Antibody Fv mutants against a FeoA-like domain

The binder covers a mixed surface on its target, a ferrous iron transporter FeoA-like domain-containing protein from unclassified Gammaproteobacteria: a largely hydrophobic helix, strands bearing basic and acidic side chains, and adjoining loops. All structures and outcomes here are computed predictions, and none comes from a laboratory measurement.

Target: MTLAELKKDQKARIKKINLENPNMIRLMILGLVEDAEIGFISASLGGDPIEFDLYGSAISLRKSEAQEFQVEII

Starting design: VH: EVQLVESGGVVVQPGGSLRLSCAASGFIFIINGMSWVRQAPGKGLEWVSLILGGNGPTYYADSVKGRFTISRDNSKNSLYLQMSSLRAEDTALYYCASRAYGLRSGNLSSTDVWGKGTTVTVSS VL: DIQMTQSPSSLSASVGDRVTITCQASQVVDSFLNWYQQKPGKAPKLLIYDADNLETGVPSRFSGSGSGTDFTFTISSLQPEDIATYYCQQTKSTTRTFGPGTKVDIK

Numbering runs sequentially along each chain, without an antibody scheme. Binder residues are marked VH or VL, and unmarked residues belong to the target. Each mutant is built on and compared with the reference, the best design so far, initially the starting design.

1. Under VH P57L/S109I, predicted affinity for the target holds about steady. In CDR-H2, leucine rests against target Y55 as the proline does, and nearby VH N55 gains a contact with the same tyrosine. In CDR-H3, isoleucine only grazes L19, like the serine it replaces. The larger hydrophobic side chains seem to find little more to bury, and neither is kept.

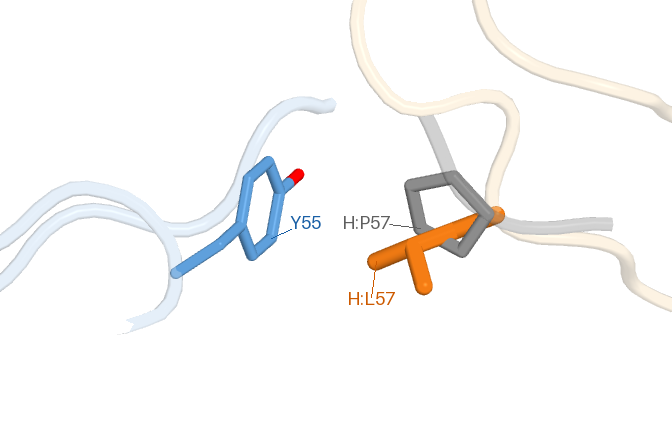
VH P57L beside target Y55, with the old side chain in gray, the new one in orange and the target in blue. Each close-up shows one of several predicted models, with close polar atoms joined by dashes; only those that persist from model to model count as bonds in the text.

2. The VH L103F/VL R96M mutant is predicted to bind about as tightly as the reference. The CDR-H3 leucine lies against I25 on the helix, and the CDR-L3 arginine forms salt bridges with E34 and D35. Neither replacement holds a lasting contact. The binder also docks differently, so the even result is weak evidence that those contacts are dispensable in the original arrangement. The reference stands.

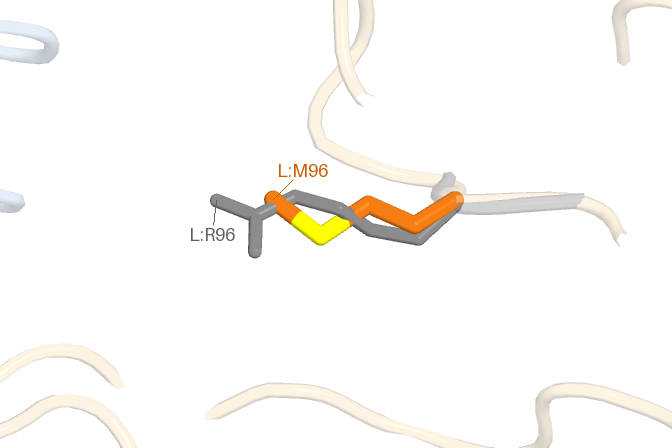
VL R96M, with the old binder overlaid on the new pose and no target residue close enough to draw.

3. VL F32Y on the binder leaves modelled binding roughly flat against the reference. Either ring at this CDR-L1 position sits against K15 and E72, and the tyrosine adds a hydrogen bond to E72. That bond may only repay the cost of taking the polar groups out of water. Phenylalanine stays.

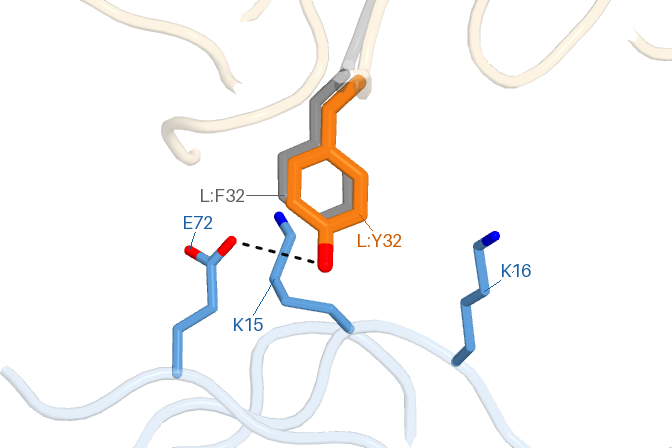
VL F32Y with target K15, K16 and E72.

4. Taken as a pair, VH L52N/L108Y is expected to bind less tightly than the reference. In CDR-H2, asparagine stays against D35 and adds a hydrogen bond to its backbone. In CDR-H3, tyrosine keeps the contact with I25 but loses both the packing and the backbone-to-backbone hydrogen bond with L19. VH L103 also leaves I25, while VL T94 reaches R13. A loosened CDR-H3 could explain the drop, but the two mutations are not separated. Both are discarded.

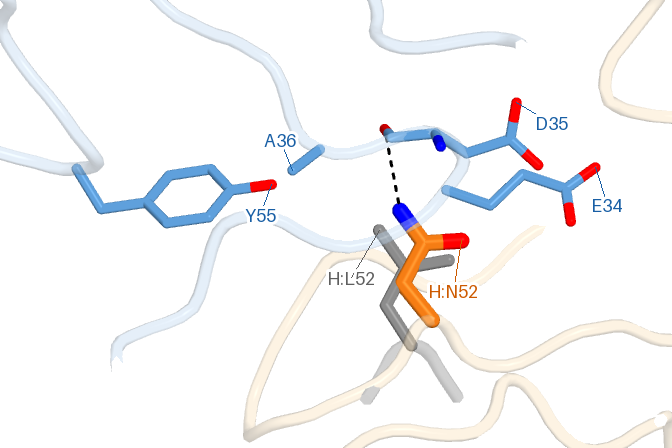
VH L52N with target E34, D35, A36 and Y55.

5. If the binder is given VH L52R, it is predicted to bind the target far worse. Arginine might look a natural partner for D35, yet it only leans on that residue, as leucine does, and forms no salt bridge. In CDR-L3, VL K92 loses its backbone hydrogen bond to K15 and VL T94 comes off D35. The long, charged side chain probably fits poorly and disturbs the neighboring loop. Leucine stays.

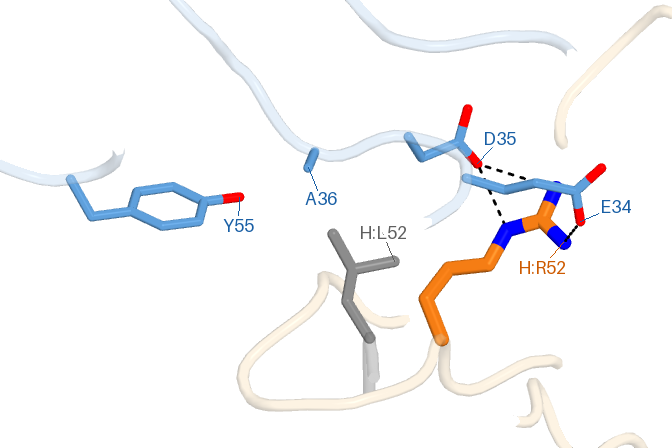
VH L52R with target E34, D35, A36 and Y55.

6. Under VH N55G, computed affinity is essentially unchanged. Neither asparagine nor glycine at this CDR-H2 position touches the target consistently, so removing the side chain appears to cost the interface nothing. The starting design remains the reference.

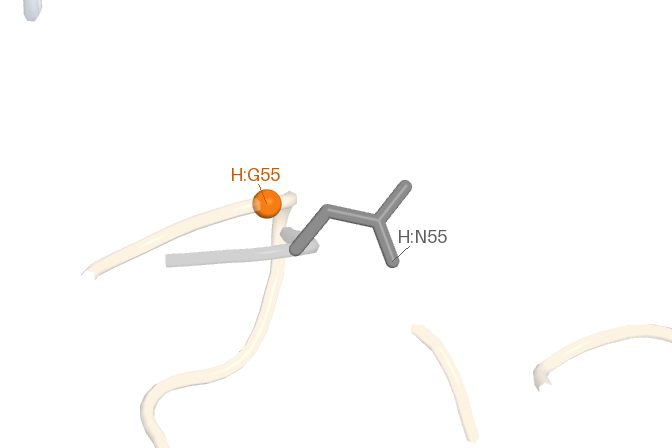
VH N55G, with no target residue near enough to draw.

7. The VH G54Y/VL D50Q mutant binds less tightly than the reference in the prediction. The CDR-H2 glycine only brushes I29, G31 and V33, whereas tyrosine lies against L30 and G31 and hydrogen-bonds to the backbone of I29. In CDR-L2, glutamine still touches K16 but trades the salt bridge for a hydrogen bond. VL T94 picks up R13. Either the lost charge pair or the replacement of a flexible glycine could outweigh the new contacts, and neither mutation is kept.

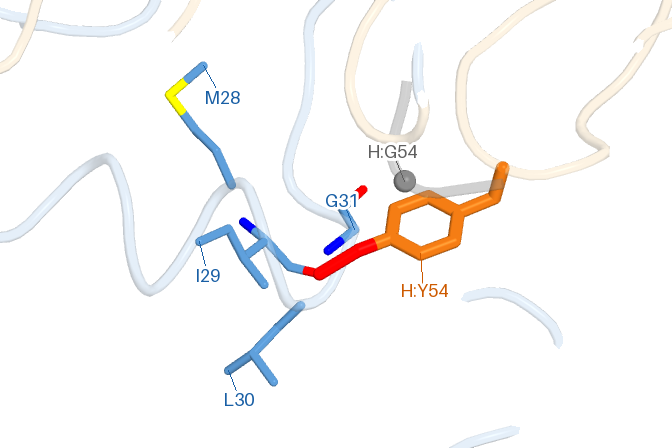
VH G54Y with target M28, I29, L30 and G31.

8. VH S110T/VL K92I on the binder gives predicted binding about level with the reference. Threonine in CDR-H3 skims L19, as serine does. Isoleucine in CDR-L3 gives up the salt bridge with E72 but retains the packing there and the backbone hydrogen bond to K15, while VH I28 slips off I25. This suggests that the lysine's charge is not essential. The reference is unchanged.

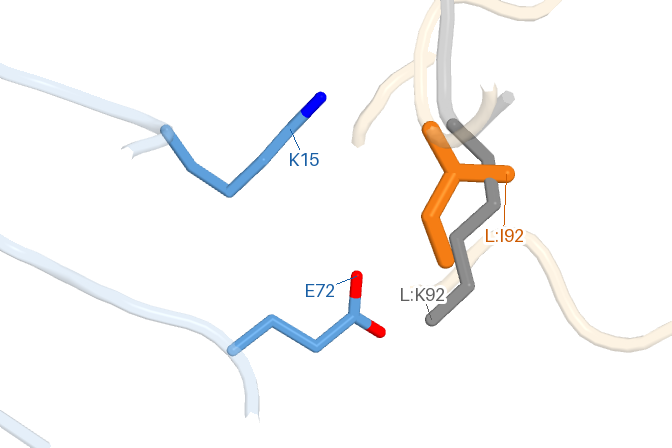
VL K92I with target K15 and E72.

9. Taken together, VH N55G/VL D30N is expected to bind more tightly than the reference. The CDR-L1 aspartate places a negative charge close to E72. Asparagine, similar in size but neutral, replaces that repulsion with a hydrogen bond. The VH glycine again makes no lasting contact and has little effect alone in mutant 6, so the gain most likely comes from VL D30N. Both mutations pass into the new reference.

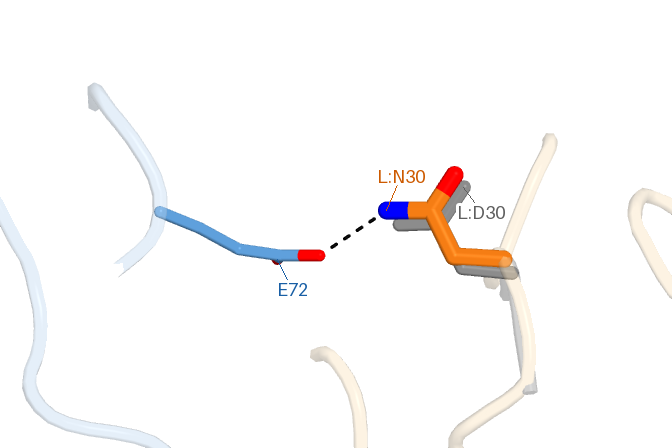
VL D30N with target E72.

10. Given VH G53A, the binder is expected to bind the target worse. This CDR-H2 glycine lightly touches V33, and alanine settles against it more fully, while VL D50 gains packing with K16. These added contacts do not explain the loss. The loop may need the close approach or backbone angles that glycine allows, and glycine stays.

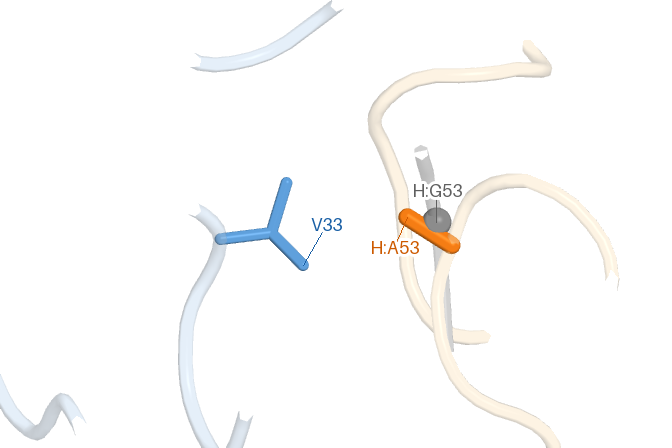
VH G53A with target V33.

11. Under VH N32T, predicted affinity for the target goes up. Neither residue at this CDR-H1 position makes a persistent target contact, so the interface offers no direct explanation. One possibility is that the branched threonine steadies the loop that presents VH I31 to M28 and I29. This mutant becomes the reference.

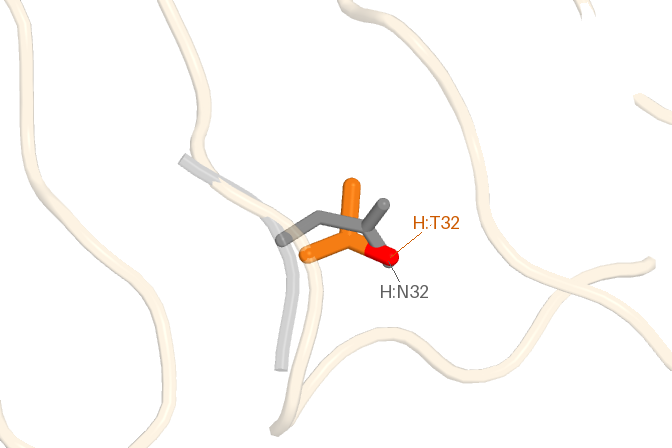
VH N32T, with no target residue near enough to draw.

12. The VH Y101D/N107E mutant is modelled as binding less tightly than the reference. The CDR-H3 tyrosine covers L19 and M28, whereas aspartate loses both and brings a negative charge near E34. The glutamate, replacing an asparagine with no stable contact, just reaches E20. The binder shifts: VL D50 loses its salt bridge with K16, VL T91 and VL K92 lose their backbone hydrogen bonds to K15, and the VL K92 backbone bonds to R13 instead. Lost hydrophobic cover and acids placed beside acids are plausible causes. Both mutations are dropped.

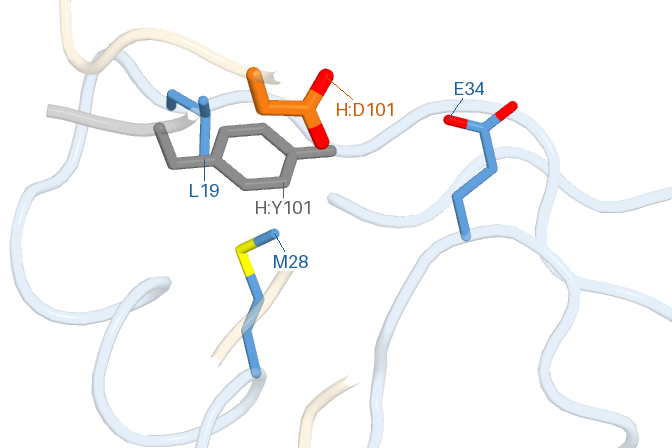
VH Y101D with target L19, M28 and E34.

13. VL F32Y on the binder, now alongside VL N30, leaves computed binding about flat. As in mutant 3, the ring lies against K15 and E72 and the hydroxyl bonds to E72. The same result in both backgrounds suggests that this extra bond adds little to what the ring already supplies. The mutation is not carried forward.

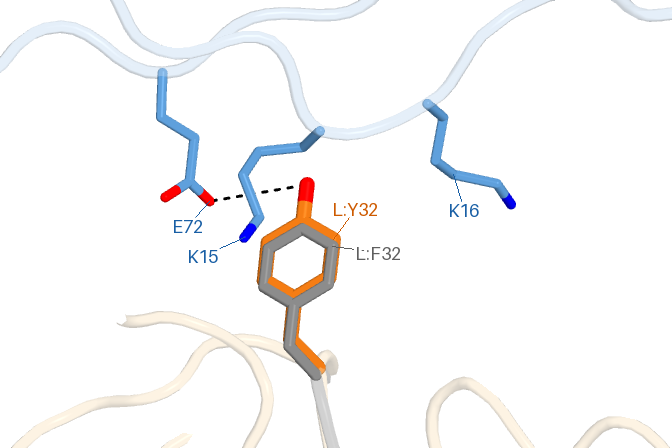
VL F32Y with target K15, K16 and E72.

14. Taken as a pair, VH G33N/VL T94V is predicted to bind more tightly than the reference. In CDR-H1, asparagine hydrogen-bonds to the backbone of E34, where glycine makes no regular contact. In CDR-L3, valine keeps threonine's branched shape and its contact with D35, but no longer touches R13. VL R96 also loses its salt bridge with E34. The new hydrogen bond may drive the gain, though neither mutation is tested alone. Both enter the reference.

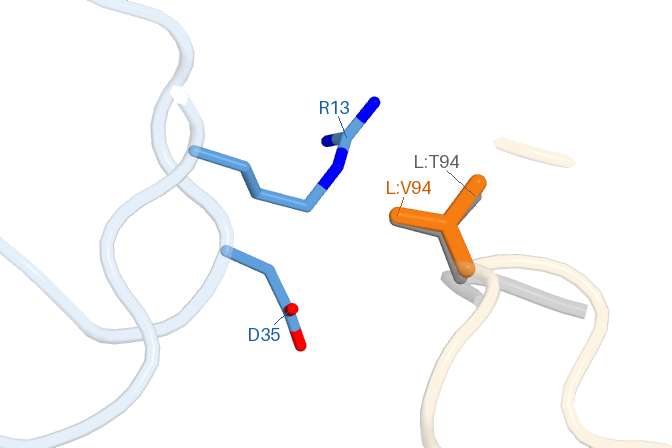
VL T94V with target R13 and D35.

15. If the binder is given VH P57V/Y101M, it is expected to bind much as the reference does. Valine takes over the proline's contact with Y55, and methionine keeps the tyrosine's contact with L19 but not with M28. VH L52 gains A36 and VL V94 gains R13, perhaps offsetting that loss. Compared with mutant 12, this hints that hydrophobic character at VH 101 matters more than the ring itself. Neither mutation is kept.

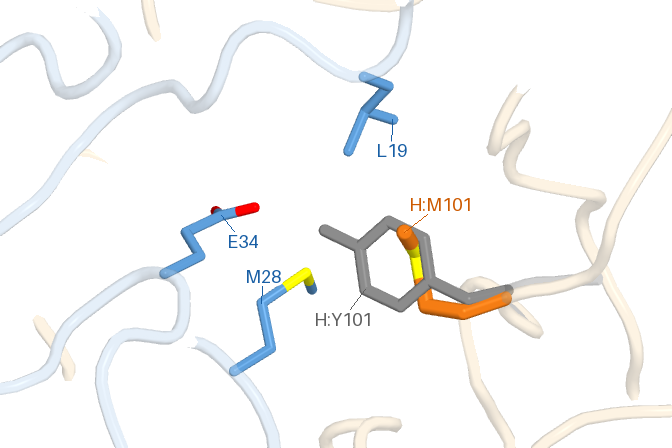
VH Y101M with target L19, M28 and E34.

The best design overall is mutant 14, which carries VH N32T/G33N/N55G and VL D30N/T94V. It is predicted to bind far better than the starting design, and its interface is modelled with confidence.

Final design: VH: EVQLVESGGVVVQPGGSLRLSCAASGFIFIITNMSWVRQAPGKGLEWVSLILGGGGPTYYADSVKGRFTISRDNSKNSLYLQMSSLRAEDTALYYCASRAYGLRSGNLSSTDVWGKGTTVTVSS VL: DIQMTQSPSSLSASVGDRVTITCQASQVVNSFLNWYQQKPGKAPKLLIYDADNLETGVPSRFSGSGSGTDFTFTISSLQPEDIATYYCQQTKSVTRTFGPGTKVDIK

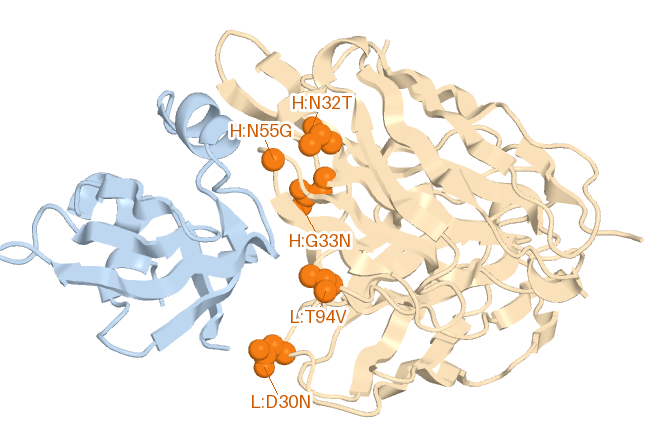
The final complex, with the target in pale blue, the binder in pale orange and side chains that differ from the start as orange spheres.

On this target, the predictions favor hydrophobic cover over L19 and the helix residues I25, M28 and I29, supplied by VH I30, VH I31, VH Y101 and VH L108. In CDR-H2 they favor leucine at VH 52 against V33 and D35, and glycine at VH 53. Proline, leucine and valine all appear acceptable at VH 57 beside Y55. Threonine is preferred to asparagine at VH 32, despite making no lasting contact.

On the charged surface, the favored design offers E72 a neutral amide at VL 30 and an aromatic ring at VL 32. It pairs VL D50 with K16 and VL R96 with D35, and holds K15 through the backbone of VL T91 and VL K92. VH N33 at the E34 backbone and VL V94 against D35 are favored as a pair.

The predictions argue against acidic side chains facing E72 or E34, arginine at VH 52, and even a methyl group at VH 53. They also caution against combinations that lose the hold on L19, K15 or K16, even when new contacts appear elsewhere.